The surface covered by this nanobody ran from the side of a helix, through a glycine-rich loop, onto the edge of a strand, with neighbouring loops at its rim. It belonged to an ABC transporter substrate-binding protein from Inhella sp. All structures and binding effects described here were computed, not measured.

Target sequence: MKTSILRHPSLAALLLALGLGSAQAQNAWIVGQSAPLTGSNAAFGQDIRDGALAYFKSVNAQGGVAGAPIELVTLDDQNQRETAGENTTKLLQTRGLVALFGYASATLSLDAMPQAEKAGVLFFAPFS

Starting nanobody: EVQLVESGGGLVQAGGSLRLSCVASGIAIEDADIAWYRQPPGNERDWVATIVDENILYADSVKGRFTVSRDNAKNTLYLQMNSLEPEDTATYYCWDRYEQIWGQGTLVTVSS

Co-folded model of the target and the binder:
Amino acid sequence: MKTSILRHPSLAALLLALGLGSAQAQNAWIVGQSAPLTGSNAAFGQDIRDGALAYFKSVNAQGGVAGAPIELVTLDDQNQRETAGENTTKLLQTRGLVALFGYASATLSLDAMPQAEKAGVLFFAPFS
Amino acid sequence: EVQLVESGGGLVQAGGSLRLSCVASGIAIEDADIAWYRQPPGNERDWVATIVDENILYADSVKGRFTVSRDNAKNTLYLQMNSLEPEDTATYYCWDRYEQIWGQGTLVTVSS
Repeated sequence: MKTSILRHPSLAALLLALGLGSAQAQNAWIVGQSAPLTGSNAAFGQDIRDGALAYFKSVNAQGGVAGAPIELVTLDDQNQRETAGENTTKLLQTRGLVALFGYASATLSLDAMPQAEKAGVLFFAPFS
Repeated sequence: EVQLVESGGGLVQAGGSLRLSCVASGIAIEDADIAWYRQPPGNERDWVATIVDENILYADSVKGRFTVSRDNAKNTLYLQMNSLEPEDTATYYCWDRYEQIWGQGTLVTVSS
């Protein structure tokens, strides 16, 4: 199954351009997500997550990025702003996190972007 | 409900070998994207190896020494660890990427 939810070469190209795997022992590239997996908008949040998983599976099946896989960590926020904020804090403390992705709304994206910038973590919004 | 159970850990001398098992239930191992991670004492979890479809990716530190394989009939993923070094001492976990479920872990201790 082909999927193109992400603009597929740009995340892999950004990871390579940043040289994240060139000077360090190889580790998985962690991408973090807060999304509604239950509650209101759960179908939409699950679709975003599943699309990213399918794309990352395709990338990993072709050898990953610089020989390491891309791993998605999704935390359920039930479409609640406070929970998404807590999830974002938790994700930004995760070792190996290189990007945040797939936040389900513009409001949640605008809450998360400044935190990602302060942490030096890339942010990819599906609604920009 | 998806569950992963690791086993096969133990104490081994440097240069020795162990085979770890990850038994899955609630999902078919042939359809699963499973990774091996390890957590050295007092440290965070490190990636070891990932199987995706027919491809296997290994961390550079274990490449050539560790081998992942699957037995679909037993719904089991294996990690064969050869030429073990004291730096391989860790609790080893399997992780299902899709369900985002960890096993309980199995301890490997490599003595010098």

Residues are numbered sequentially along each chain, not by an antibody scheme. At the start, the binder's CDR1 and CDR2 faced the helix around target Lys57, with CDR2 continuing over the loop to Pro69. CDR3 lay along the strand around target Glu71, while framework residues reached target Gln26 and Arg95. Each mutant was made from the current lead, the best design up to that point.

## Mutant 1

E54D+N55K+L57Y+Y98E was predicted to give a poorer binder than the starting design. Binder Asn55 had hydrogen-bonded to the backbone of target Ala61, Leu57 had rested on target Gly63 and Pro69, and Tyr98 had met target Asp50 and Leu53. Binder Glu54 had no steady partner. The mutant could not be placed reliably, and no single replacement could be blamed.

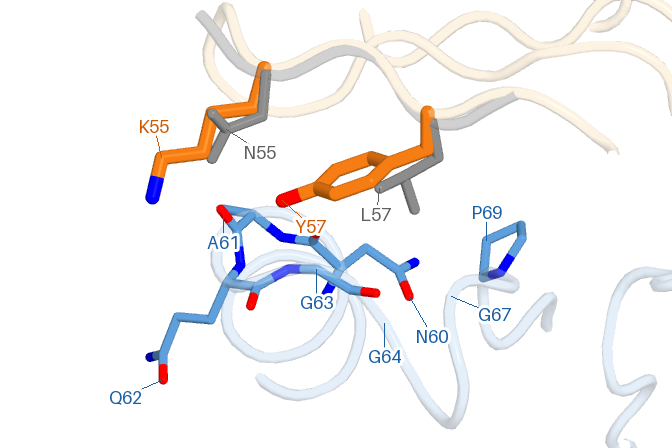
L57Y and N55K on the earlier pose near target Ala61, Gly63 and Pro69, with old side chains gray, new ones orange and target residues blue. Each close-up shows one of several predicted models, with close polar atoms joined by dashes; some don't hold up in repeat predictions, and the text doesn't count them.

## Mutant 2

A28T+N55K+L57Y+Y98D, also built from the starting design, was modelled as the weaker binder. Binder Ala28 had made no lasting contact, and again no dependable binding mode emerged. Both mutants so far shared Lys55, Tyr57 and an acid at 98, suggesting trouble somewhere within that set.

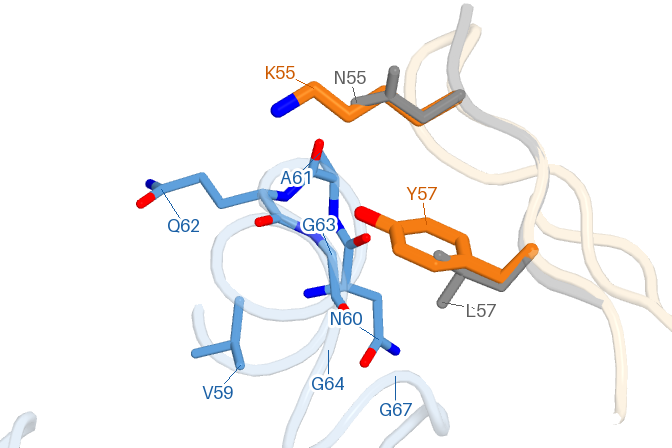
L57Y and N55K on the earlier pose near target Asn60, Ala61 and Gly63.

## Mutant 3

For L57M, predicted binding was higher, and it became the current lead. Methionine kept leucine's contacts with target Gly63 and Pro69 and added Asn60, Gly67 and Ala68. Its longer, unbranched side chain probably followed the loop's contour better. The gain came although binder Arg45 and Asn55 lost their hydrogen bonds to target Arg95 and Ala61, respectively.

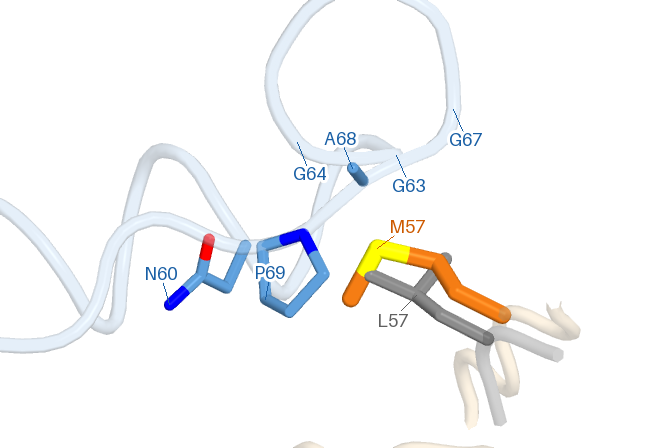
L57M beside target Asn60, Gly63, Gly67, Ala68 and Pro69.

## Mutant 4

Following D53T, computed affinity decreased sharply relative to the current lead. Binder Asp53 had formed a salt bridge with target Lys57, and the mutant found no convincing placement. Threonine can hydrogen-bond but carries no charge, so the lost ion pair was the likely cause.

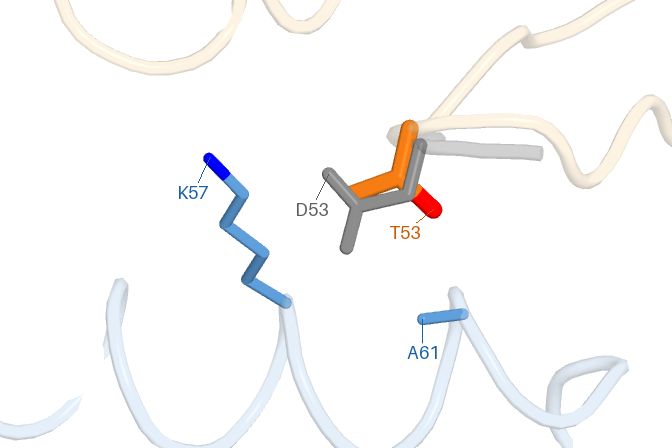
D53T beside target Lys57 and Ala61.

## Mutant 5

With D53F, predicted affinity was severely compromised. Phenylalanine removed the same bridge to target Lys57, and the complex again became uncertain. When a small polar residue and a large aromatic one both fail, the simplest inference is that they lack the same thing, here a carboxylate.

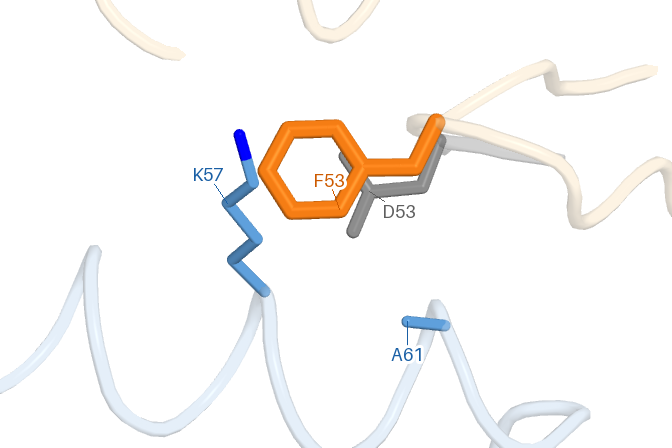
D53F on the earlier pose beside target Lys57 and Ala61.

## Mutant 6

Judged against the current lead, the D33T mutant's modelled hold was far looser. Binder Asp33, in CDR1, had also formed a salt bridge with target Lys57, and no reliable complex survived its replacement. That lysine appeared to need both aspartates, since neither made up for losing the other.

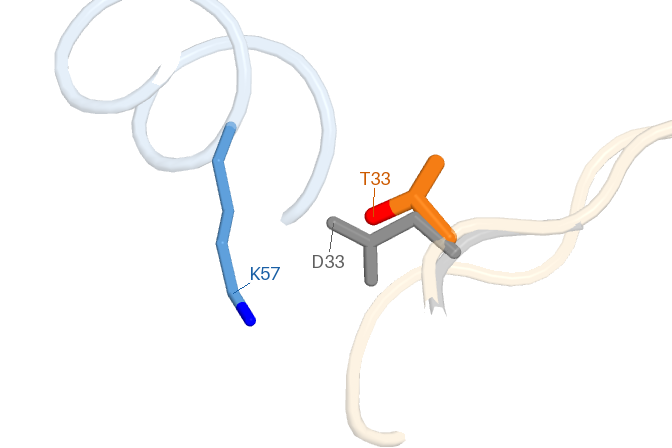
D33T on the earlier pose beside target Lys57.

## Mutant 7

D33S+Y58L+R97K+Y98N was expected to give a much poorer binder, with no trustworthy placement. Binder Arg97 had paired with target Glu71 and bonded to the Ile70 backbone, Tyr98 had leaned on target Leu53, and Tyr58 had only grazed the surface. Given mutant 6, losing the Asp33 bridge might alone have sufficed, but the replacements were not separated.

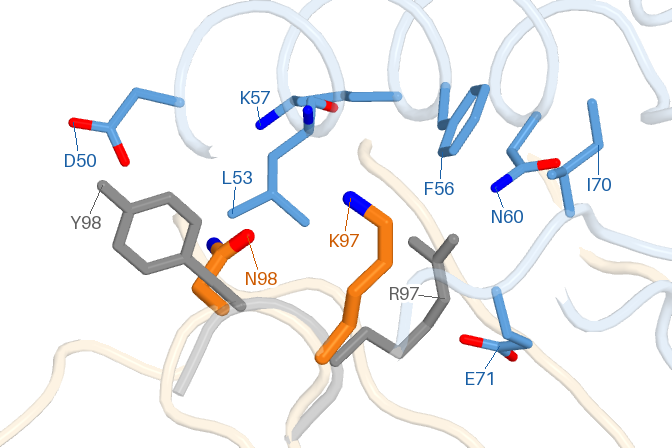
R97K and Y98N on the earlier pose near target Leu53, Ile70 and Glu71.

## Mutant 8

D53R+M57T+A59R+W95N, built from the current lead, was predicted to be by far the weaker binder. It put a positive charge opposite target Lys57 and shortened the side chain covering the loop, either of which could explain its lack of a settled pose. Binder Ala59 and Trp95 had been only marginal contacts.

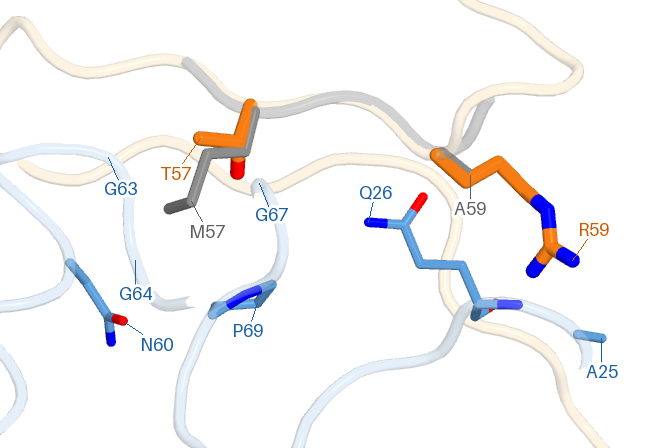
M57T and A59R on the earlier pose near target Gln26, Gly63 and Pro69.

## Mutant 9

For R97Y, computed binding was higher, and the replacement joined L57M in the current lead. This CDR3 position gave up its salt bridge to target Glu71 and its bond to the Ile70 backbone. Tyrosine instead lay against target Leu53 and Lys57 and hydrogen-bonded to their backbone. A ring with a polar tip apparently offered more here than the ion pair, whose formation carries the cost of shedding water.

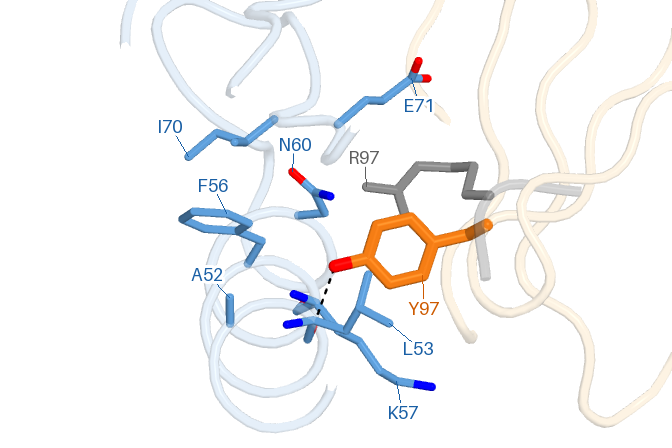
R97Y among target Leu53, Lys57, Ile70 and Glu71.

## Mutant 10

Following I34L+N55K+I56L+Y98R, predicted affinity increased, and all four replacements entered the current lead. Binder Asn55 had bonded to the backbone of target Asn60 and touched Ala61, whereas Lys55 lay along Ala61 and Gly63. Binder Arg98 only brushed target Leu53, where tyrosine had packed, and positions 34 and 56 had no steady contact before or after.

The neighbours shifted too. Binder Asp33 gained packing against target Lys57, Tyr97 took over from Tyr37 in packing against target Glu71, and Met57 lost target Gly67 and Ala68. These mixed changes did not identify the source of the gain, but N55K, present in two earlier losers, was evidently tolerable here.

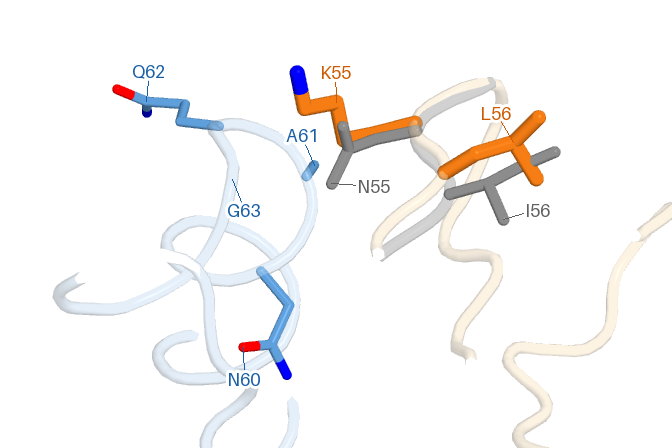
N55K and I56L near target Asn60, Ala61 and Gly63.

## Mutant 11

With Q100K, modelled affinity was badly compromised, and the binder's position became uncertain. Binder Gln100 had hydrogen-bonded to the backbone of target Leu72 and Thr74 and to the Thr74 side chain, while touching Val73. An amide both donates and accepts hydrogen bonds, which suits a strand edge. Lysine's side chain only donates, and probably could not reproduce that pattern.

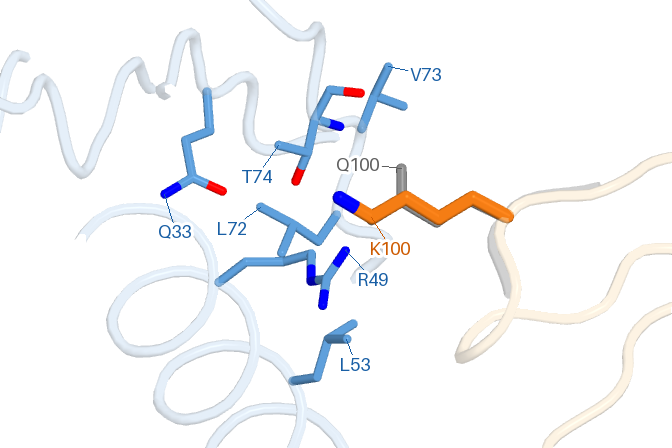
Q100K on the earlier pose beside target Leu72, Val73 and Thr74.

## Mutant 12

Against the current lead, the V52L+K55H+M57S+Y97A mutant's predicted hold was much looser, with no clear binding mode. The original residues had together covered target Asn60, Ala61, Gly63, Pro69 and Glu71. Shrinking binder Met57 and Tyr97 plausibly removed much of that packing, although the other two replacements may have contributed.

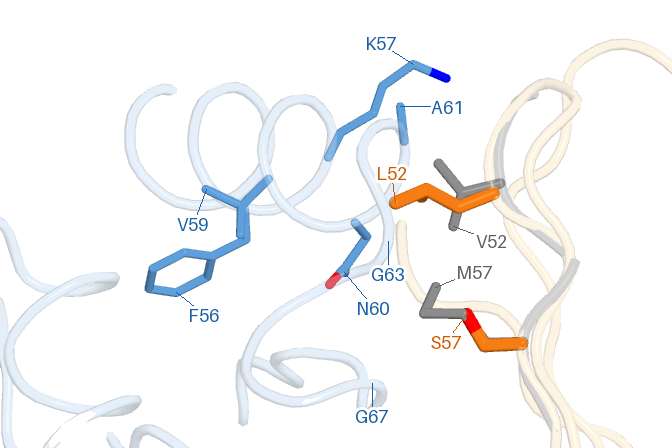
M57S and V52L on the earlier pose near target Asn60, Ala61 and Gly63.

## Mutant 13

Y97R was predicted to give a far poorer binder than the current lead. It removed the ring resting on target Glu71, and no credible complex formed, even though arginine had paired with that glutamate earlier. The background had changed, however: binder Arg98 now sat next door, and adjacent positive charges may have unsettled CDR3.

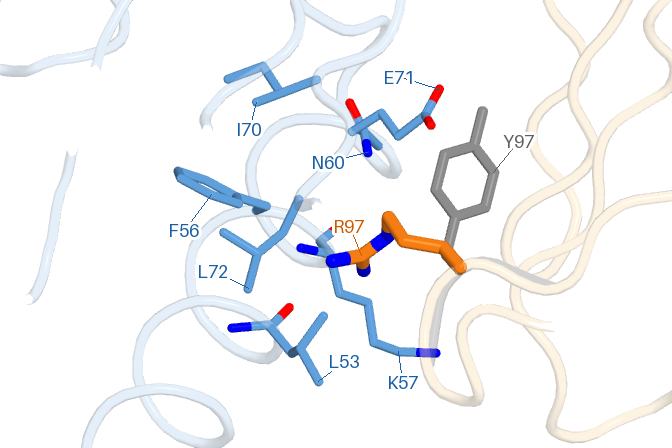
Y97R on the earlier pose near target Leu53, Lys57 and Glu71.

## Mutant 14

T50V, built from the current lead, was computed to be much the weaker binder. Valine touched target Pro69 as threonine had, so that contact did not explain the loss. Elsewhere, binder Arg45 and Asp46 lost their hydrogen bond and salt bridge to target Arg95, Trp47 traded packing for a hydrogen bond at target Gln26, and Met57 regained target Ala68. Swapping a hydroxyl for a methyl may have shifted how the framework sat.

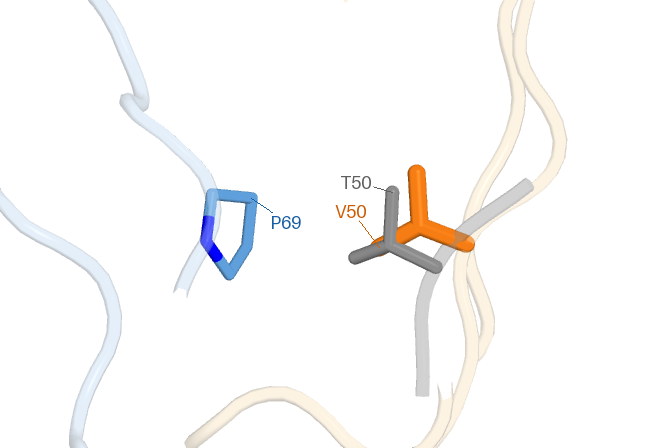
T50V beside target Pro69.

## Mutant 15

For M57D, predicted binding was far lower. The binder adopted a different pose, in which Asp57 touched target Leu37 and paired with Arg49, instead of covering Asn60, Gly63 and Pro69. A short, charged side chain probably suited the original patch poorly, and the new salt bridge did not compensate.

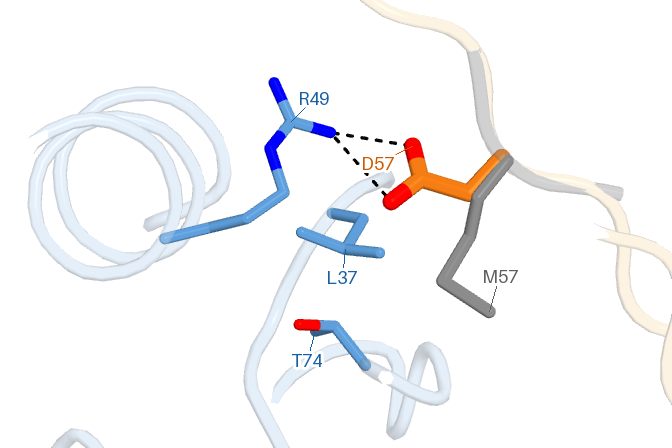
M57D near target Leu37, Arg49 and Thr74, with the old binder laid onto the new pose.

## Mutant 16

Following V52Y, modelled affinity decreased steeply. Binder Val52 had sat against target Asn60 and Ala61. Tyrosine left Ala61, reached Lys57 and added a hydrogen bond to Asn60. Despite that bond, the ring may have been too bulky so near the lysine's salt bridges.

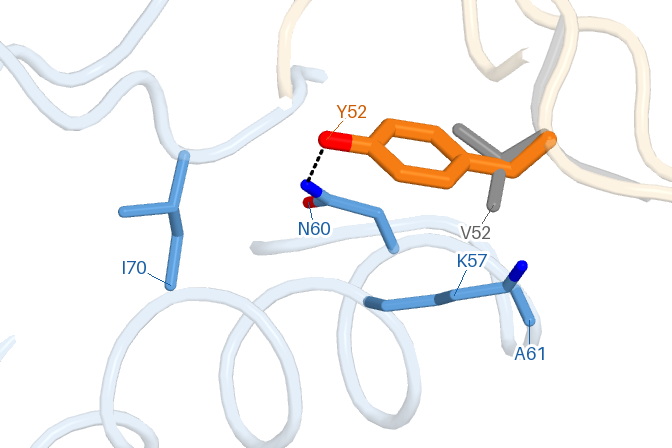
V52Y beside target Lys57, Asn60 and Ala61.

## Mutant 17

With Y97D, predicted affinity was heavily compromised, and the binder could not be positioned with confidence. The ring that had lain against target Glu71 gave way to a small acid. Lost packing and repulsion between like charges were both plausible causes.

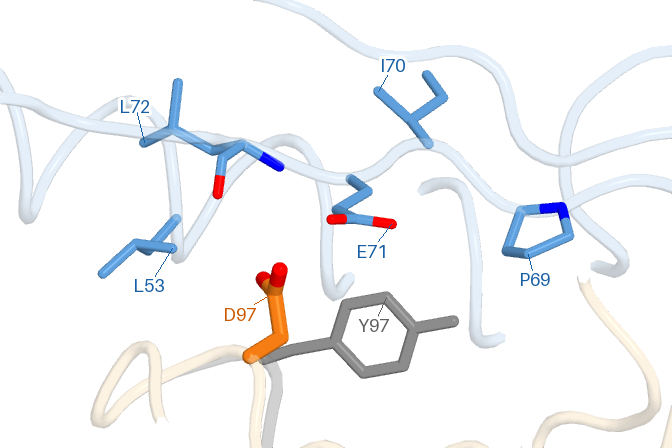
Y97D on the earlier pose near target Ile70, Glu71 and Leu72.

## Mutant 18

Judged against the current lead, the M57L mutant's computed hold was about the same, so methionine stayed. Leucine kept target Gly63 and Pro69 but not Asn60, and binder Lys55 lost its contact with Gly63. Methionine's earlier advantage may have faded because it had already stopped reaching target Gly67 and Ala68 in mutant 10.

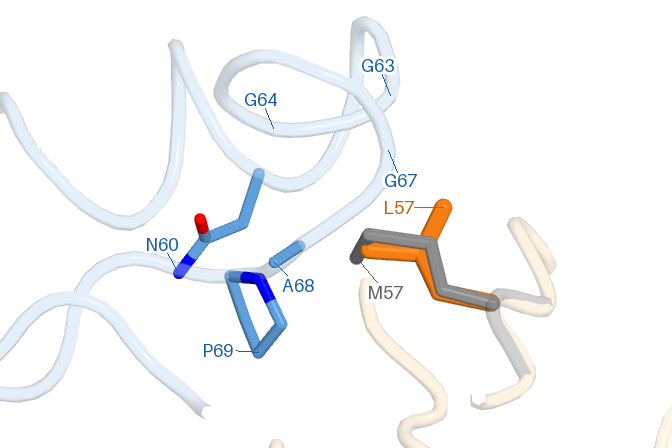
M57L beside target Asn60, Gly63 and Pro69.

## What the predictions favored

The best design overall was mutant 10, which carried I34L+N55K+I56L+L57M+R97Y+Y98R relative to the start. It was predicted to bind far better than the starting nanobody, with moderate confidence in the modelled interface.

Final nanobody: EVQLVESGGGLVQAGGSLRLSCVASGIAIEDADLAWYRQPPGNERDWVATIVDEKLMYADSVKGRFTVSRDNAKNTLYLQMNSLEPEDTATYYCWDYREQIWGQGTLVTVSS

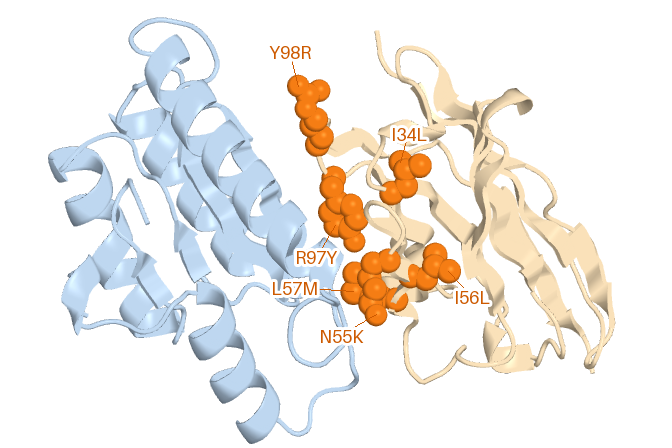
The whole final complex, with the target pale blue, the binder pale orange and side chains that differ from the start as orange spheres.

The predictions favored aspartates at binder positions 33 and 53 to share target Lys57, and glutamine at 100 to bond with the strand edge. They preferred tyrosine at binder 97, compact valine at 52 against the helix, and methionine or, in the final background, leucine at 57 over target Gly63 and Pro69. Threonine was favored at binder 50, alongside framework contacts from Trp47 to the loops and from Glu44, Arg45 and Asp46 to target Arg95. The predictions argued against removing either aspartate, putting a bulky ring at 52, valine at 50 or lysine at 100, and introducing an acid at 57 or either charge at 97.